Q: A tryptophan sits in a loop at one end of an otherwise helical binding site. What protein is this, and what faces it?

A: The target is an ESAT-6-like protein from Catenulispora, faced by an 82-residue minibinder with two helices. All structures and binding outcomes here are computed, not measured.

Q: Take this as the target: MGNPDFMNIQYATIADFVTELSAVNTAGRQLIEDLTSTLQSNTELWNGVAKLGYNDVHQKWNGQFDRMSAVLAEVQSHGNQTQELYQQIEAQNIALWGGQ

And this as the starting binder: MSRRSARSRARRLERRIERLTRRFQRNMTRFVDLADEFLDAVEEDRRGRSPQVDPENRPLLDKRFQQIADIRRKRRELRRPE

Co-folded model of the target and the binder:
């Protein structure tokens, strides 16, 4: 089945997901920066126990953001490798069948 | 009084952190939902293409399939926000 429209639809769908995931990833980074600034600018308001609790929350957010970024990187890599794979298959089909 | 003013500032700060927390949680939920939709779309596409793959292309398809398993695992970890 050499349906070029089907292949183009799949690549467009992947690109849409990458775009939306990237936007959400950027928004997450901004929220972490806002938390960091909020905590650093108000250190005089925290006692030792409360400060440790907020540092734990901040660390958890950073960990979750790192995992989010790793998923986004894998999605981008998948999109690139999928495009390469389908191009290789199409080229092999053309060579095997004389352009069918 | 200095102490009463400090408590007022502390409460406002706590409310800001709560708002940021809710926004971050919604952001993570949106990301996970999008990742789930992506994984569903990829699996549907793979199922439709699987009968068309010549045996010499099978190792390349297997490599792509491994990437999907990694993405599923990493996405699953996002659902554990603690």
């Amino acid at each position: 089945m050499g349906n070029p429209d089907f292949m183009n639809i799949q690549y467009a769908t992947i690109a849409d997901f990458v775009t939306e995931l990237s936007a959400v990833n950027t928004a997450g980074r901004q929220l972490i920066e806002d938390l960091t600034s909020t905590l650093q600018s108000n250190t005089e308001l925290w006692n030792g126990v409360a400060k440790l609790g907020y540092n734990d929350v901040h660390q958890k957010w950073n960990g979750q953001f790192d995992r989010m970024s790793a998923v986004l990187a894998e999605v981008q890599s998948h999109g690139n490798q999928t495009q390469e794979l389908y191009q290789q298959i199409e080229a092999q089909n053309i060579a095997l069948w004389g352009g069918q | 009084m200095s102490r009463r003013s400090a408590r007022s500032r502390a409460r406002r700060l706590e409310r800001r952190i709560e708002r940021l927390t809710r926004r971050f949680q919604r952001n993570m939920t949106r990301f996970v939902d999008l990742a789930d939709e992506f994984l569903d779309a990829v699996e549907e596409d793979r199922r439709g293409r699987s009968p068309q793959v010549d045996p010499e292309n099978r190792p390349l398809l297997d490599k792509r399939f491994q990437q999907i398993a990694d993405i599923r695992r990493k996405r699953r970890e996002l659902r554990r926000p603690e």

Substitutions are always in the binder, and each mutant is compared with the template, the best design so far. Is E14->R + D45->T + Q67->G + R80->A predicted to favour binding or disfavour it?

A: Neither, it seems. In helix 1, T45 trades a hydrogen bond to target Y86 for one to Q10. In helix 2, G67 gives up bonds to target S77 and Q81, which therefore look dispensable. The starting design stays the template.

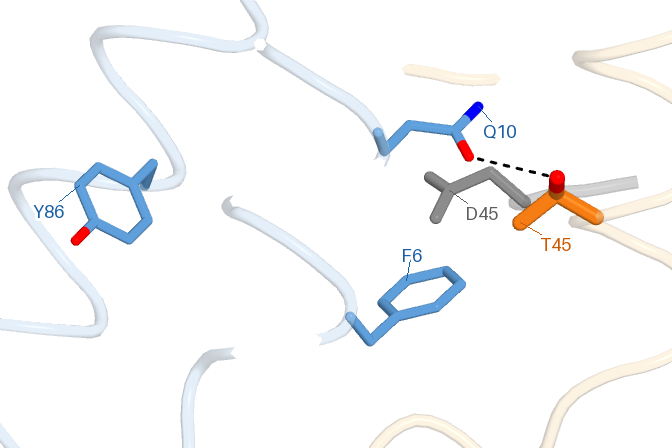
D45->T beside F6, Q10 and Y86, with the old side chain gray, the new one orange and target residues blue. The close-ups each come from a single predicted structure, whose polar contacts are dashed; the discussion ignores those that don't recur across predictions.

Q: Rank I17->D + R49->L + E77->W against the template: which is predicted to bind more strongly?

A: The template, by far; the mutant has no reliable placement. Binder I17 nestles against target L35, Y54 and the loop tryptophan, W46. Burying a charge there is probably costly, though the substitutions cannot be separated.

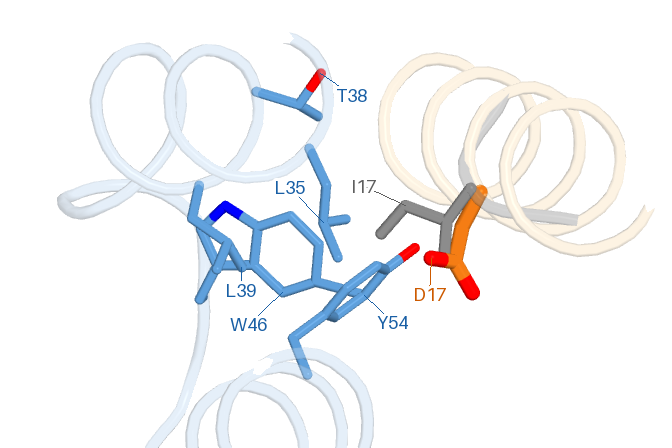
I17->D with target L35, W46 and Y54.

Q: Is F31->Q + E37->G + I71->L modelled as a tighter or a looser binder?

A: Neither; it matches the template. Q31 loses the ring's contacts with target V71 and L72 but hydrogen-bonds to N25, perhaps compensating. L71 keeps isoleucine's partners, target E74 and V75.

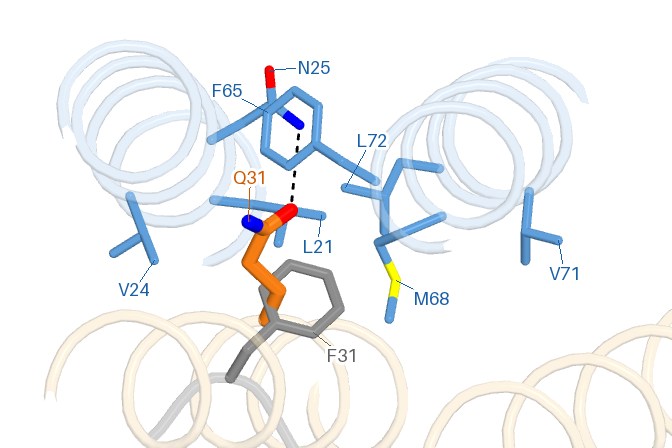
F31->Q with target V24, N25, M68 and L72.

Q: Does F38->E + E77->Q + L78->Y do anything to predicted binding?

A: Not really. E38 abandons the ring's place against target I14, F17, V75 and H78, while Y78 hydrogen-bonds to target E74. The binder sits differently, so this tie says little about F38 in its original setting.

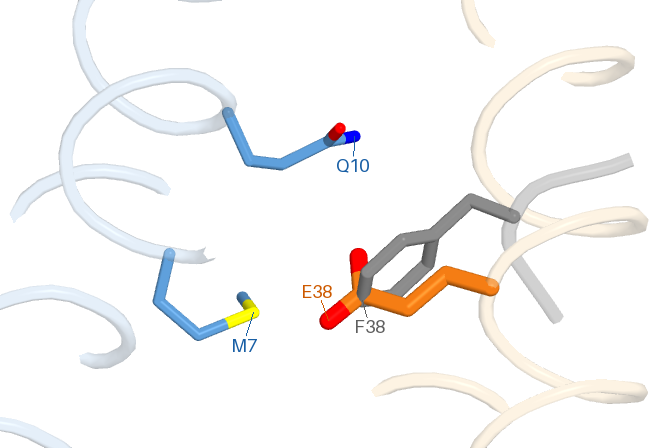
F38->E in an overlay, with target M7 and Q10.

Q: Say whether R30->V + L34->I + D54->G + E56->R is expected to hurt or help binding.

A: Neither. V30 forfeits the salt bridge to target E20, while I34, still hydrophobic, keeps target E20 and L21 and reaches F17. The bridge appears optional.

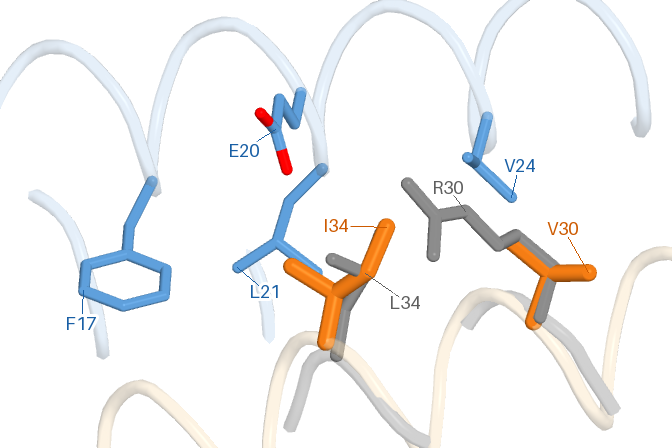
L34->I and R30->V with target F17, E20, L21 and V24.

Q: Would L13->H + R23->E + F38->Y + N57->V be expected to bind less well than the template?

A: No, comparable binding is predicted. H13 adds a hydrogen bond to target N42. Y38 keeps an aromatic ring against target I14, F17 and V75 and bonds to H78. V57 loses asparagine's bond to target Q92.

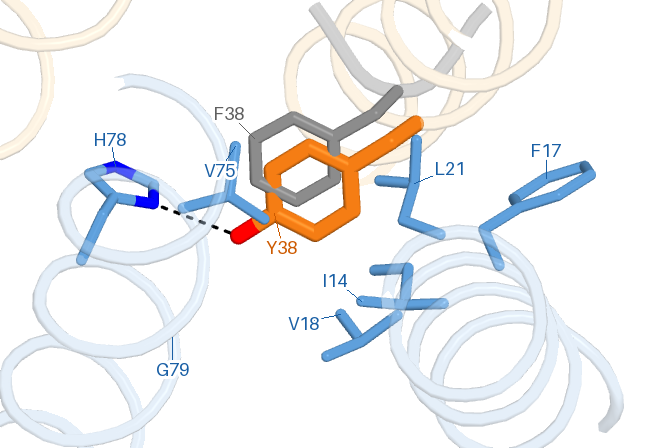
F38->Y with target I14, F17, V75 and H78.

Q: Do the predictions favour or disfavour R23->W + L34->Y + R49->L?

A: They strongly disfavour it, finding no credible complex. Tyrosine may be too bulky for L34's place against target E20 and L21. But W23 also adds bulk where arginine meets target L31, and L49 cannot hydrogen-bond to target Y86.

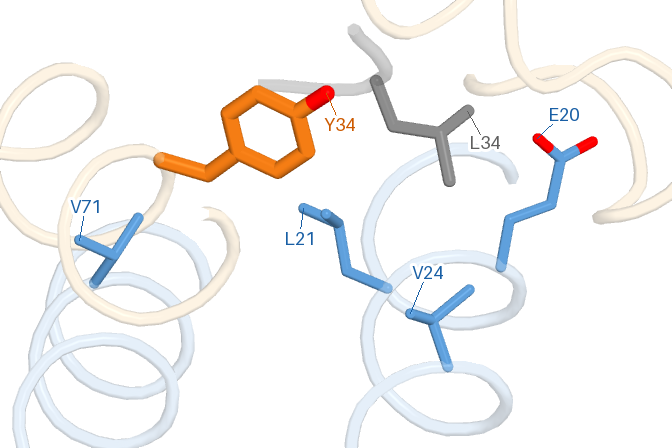
L34->Y in an overlay, with target E20, L21 and V24.

Q: Which should bind more strongly in the model, A10->R + R49->E + L60->A + I68->L or the template?

A: They look equivalent. E49 only grazes target Y86, A60 lets go of target L85, and L68 still meets target H78. Losing R49's hydrogen bond is thus unlikely, alone, to explain the R49->L mutants.

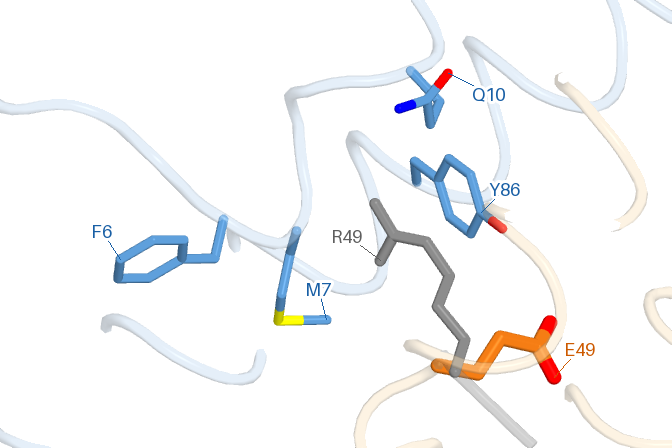
R49->E with target Q10 and Y86.

Q: Is N57->H + I71->R + R75->H + E82->Y predicted to bind more tightly or loosely?

A: Far more loosely, with no trustworthy pose. Binder I71 rests on target E74 and V75, where leucine is tolerated. A long, charged arginine may fit poorly, although H57 could also disturb contacts with target I89 and Q92.

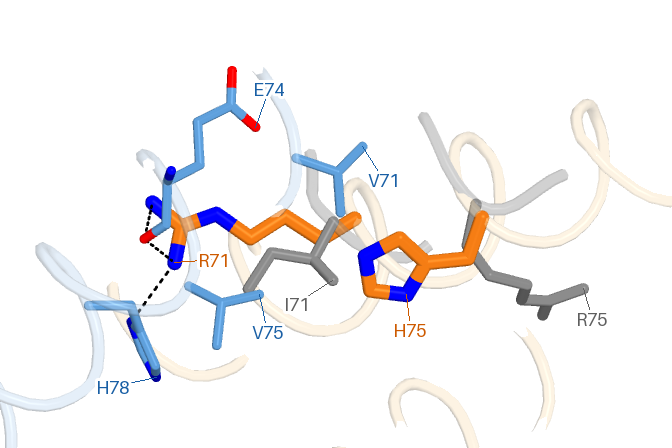
I71->R and R75->H with target V71, E74, V75 and H78.

Q: Does F24->L + L61->N + P81->R change computed binding at all?

A: Yes, it weakens it greatly, leaving the placement uncertain. Binder F24 lies among target L31, I32, W61 and Q64, a space leucine may underfill. The other replaced residues contribute little direct contact.

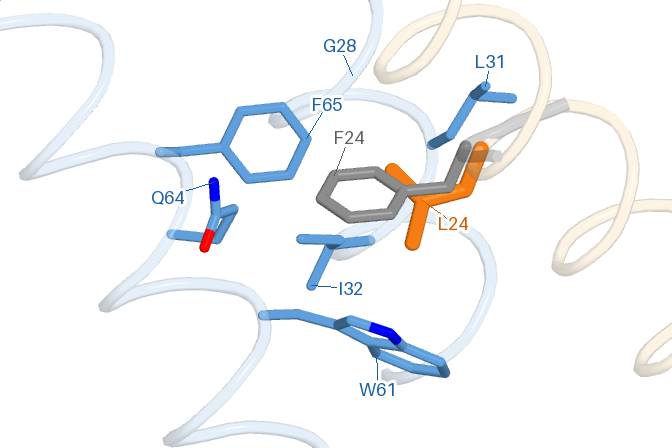
F24->L with target L31, I32, W61 and Q64.

Q: Should F31->Q + V32->A + R46->I help or hurt predicted binding?

A: It helps, and this mutant becomes the template. Q31 keeps target V24, M68 and L72, while binder F24 and M28 gain target F65. A32 and I46 only brush the target. F31->Q and the F65 contacts also appear in an earlier tie, so the contacts leave the gain unexplained.

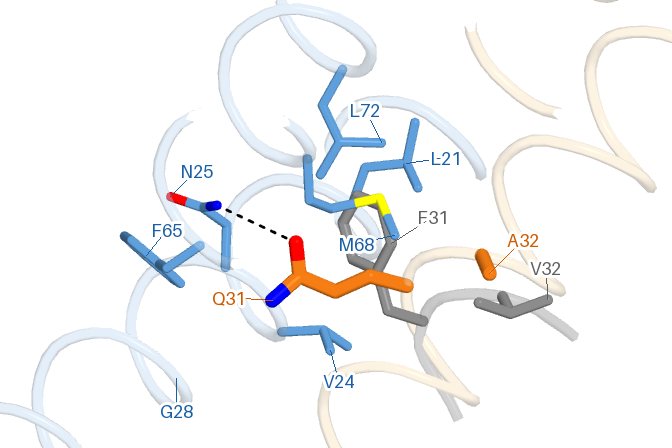
F31->Q and V32->A with target V24, F65, M68 and L72.

Q: Is I17->W + T21->V + A32->Y + R64->N expected to bind less well than the template?

A: Yes, much weaker binding is predicted, and no convincing pose emerges. Tryptophan may overfill I17's niche beside target W46. V21 also removes a hydroxyl near target W61, and N64 may fall short of arginine's bonds to target H78 and Q81.

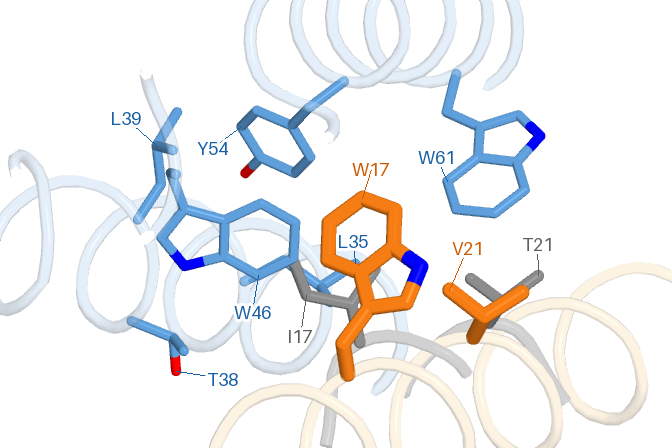
I17->W and T21->V with target L35, W46, Y54 and W61.

Q: Does L13->A + V42->T + R49->Y + E82->V favour or disfavour binding in the model?

A: It favours it, giving a new template. A13 keeps target N42 and W46, and its smallness may let helix 1 settle closer, since binder E14 now hydrogen-bonds to W46. T42's hydroxyl bonds to target H78, and Y49 lays a ring against target Y86. No single substitution can claim the credit.

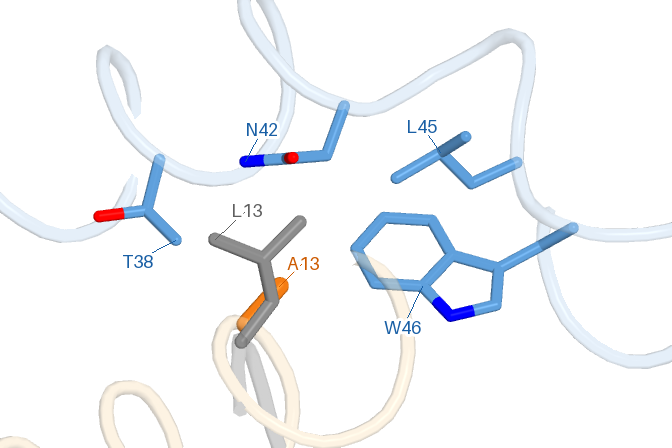
L13->A with target T38, N42, L45 and W46.

Q: Rank R30->A + L34->R + N57->Q against the template for predicted binding.

A: They look level. The salt bridge to target E20 passes from position 30 to R34, whose flexible stem still touches target L21. Q57 preserves the hydrogen bond to target Q92.

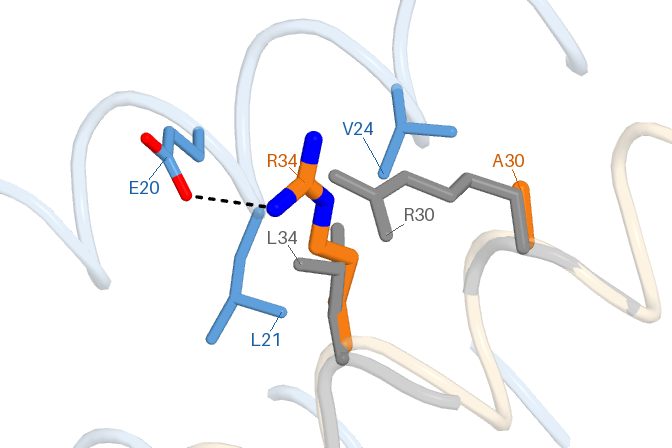
L34->R and R30->A with target E20, L21 and V24.

Q: Is E14->Q + L20->V + F24->V + Q67->M computed to be tighter or looser?

A: Looser. Q14 loses target W46, the smaller V24 loses target L31, though V20 picks it up, and M67 drops the hydrogen bonds to target H78 and Q81. Shrinking F24 again accompanies a loss, suggesting that its ring matters.

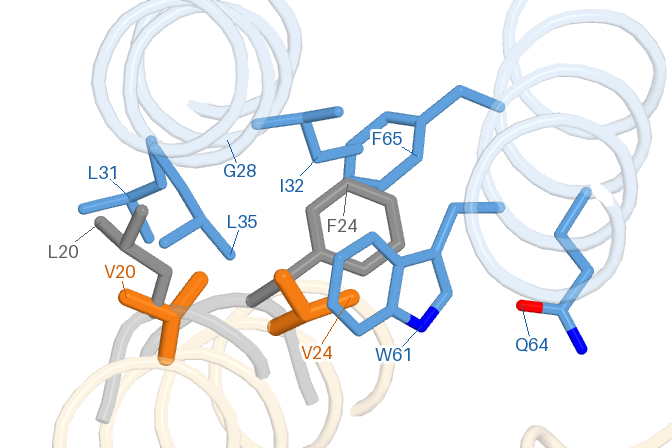
F24->V and L20->V with target L31, I32, W61 and F65.

Q: Does I17->L + R30->W + D45->F make any difference to modelled binding?

A: Yes, it weakens it sharply. The binder shifts, and none of the new side chains holds a contact, where the originals engage target W46, E20 and Y86 respectively. Position 17 may need isoleucine's particular branching, though it never changes alone.

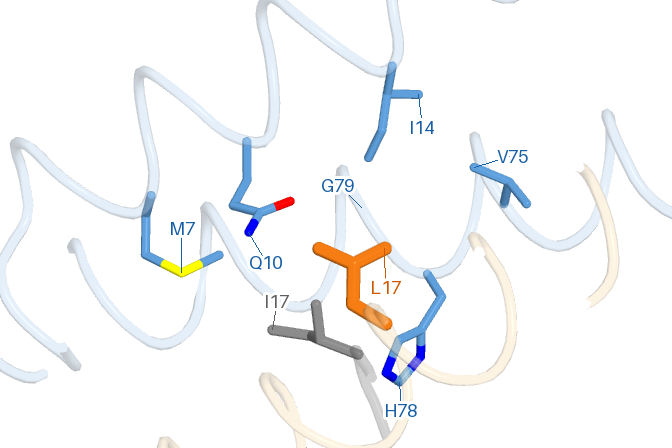
I17->L in an overlay, with target M7, Q10, I14 and H78.

Q: Is R30->P + L39->Y + Y49->D predicted to help or hurt?

A: It hurts badly, with no dependable complex. Proline lacks the backbone hydrogen a helix needs and probably disrupts helix 1, as valine and alanine there apparently do not. Y39 may crowd target V75, and D49 removes the ring against target Y86.

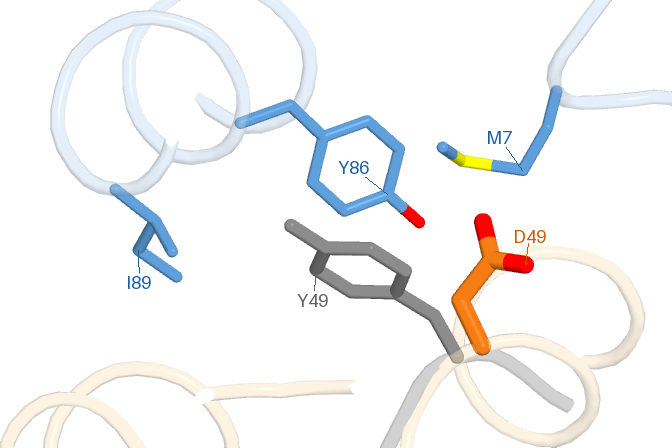
Y49->D in an overlay, with target M7, Y86 and I89.

Q: Would A6->G + Y49->F + L60->P + L78->A be expected to bind less well?

A: Yes, weaker binding is predicted. A78 loses target V71, while F49 keeps target Y86 and P60 keeps target L85. With contacts largely intact, glycine and proline may be destabilising the helices.

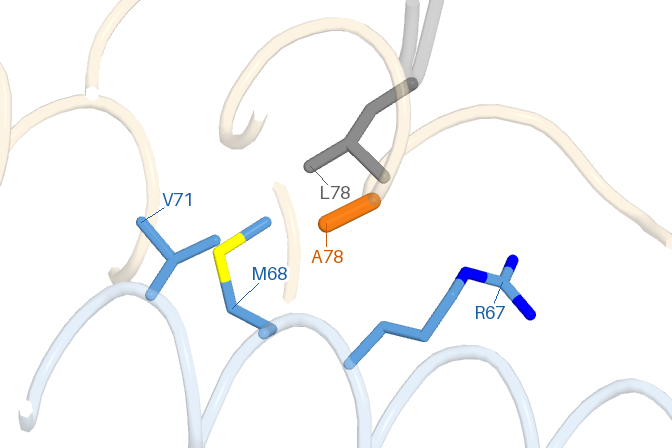
L78->A with target R67, M68 and V71.

Q: Is R16->G + R23->V + R30->P + L39->F expected to favour or disfavour binding?

A: It strongly disfavours it; no pose is reliable. G16 removes the side chain that hydrogen-bonds to target T38. Proline again interrupts helix 1, and a ring again replaces L39 against target V75, so either could be responsible.

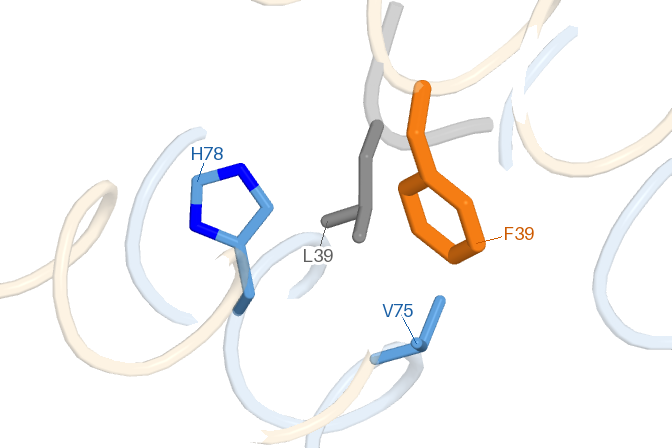
L39->F with target V75 and H78.

Q: Which design comes out best?

A: The one carrying L13->A + F31->Q + V32->A + V42->T + R46->I + R49->Y + E82->V. It is predicted to bind far better than the start, with a confidently modelled interface.

Its sequence is: MSRRSARSRARRAERRIERLTRRFQRNMTRQADLADEFLDATEEDIRGYSPQVDPENRPLLDKRFQQIADIRRKRRELRRPV

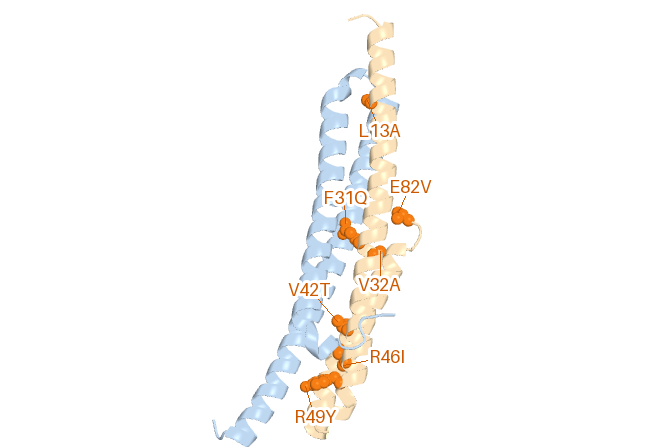
The final complex, target pale blue and binder pale orange, with side chains that differ from the start as orange spheres.

Q: What does this target want from a binder?

A: The predictions favour a hydrophobic stripe along helix 1: isoleucine at 17 against target L35, W46 and Y54, phenylalanine at 24 against L31, I32, W61 and F65, and an aromatic at 38 against I14, F17 and V75. On helix 2, they favour aliphatic side chains at 71 and 78, covering target V75 and M68.

Around that core, the best design has a small residue at 13, glutamine at 31 bonding to target N25, threonine at 42 for target H78 and a ring at 49 for target Y86. Exposed polar contacts look negotiable.

The predictions discourage replacing I17, shrinking F24, rings at 34 or 39, arginine at 71 and proline within either helix. Each is an inference from mutants carrying several substitutions.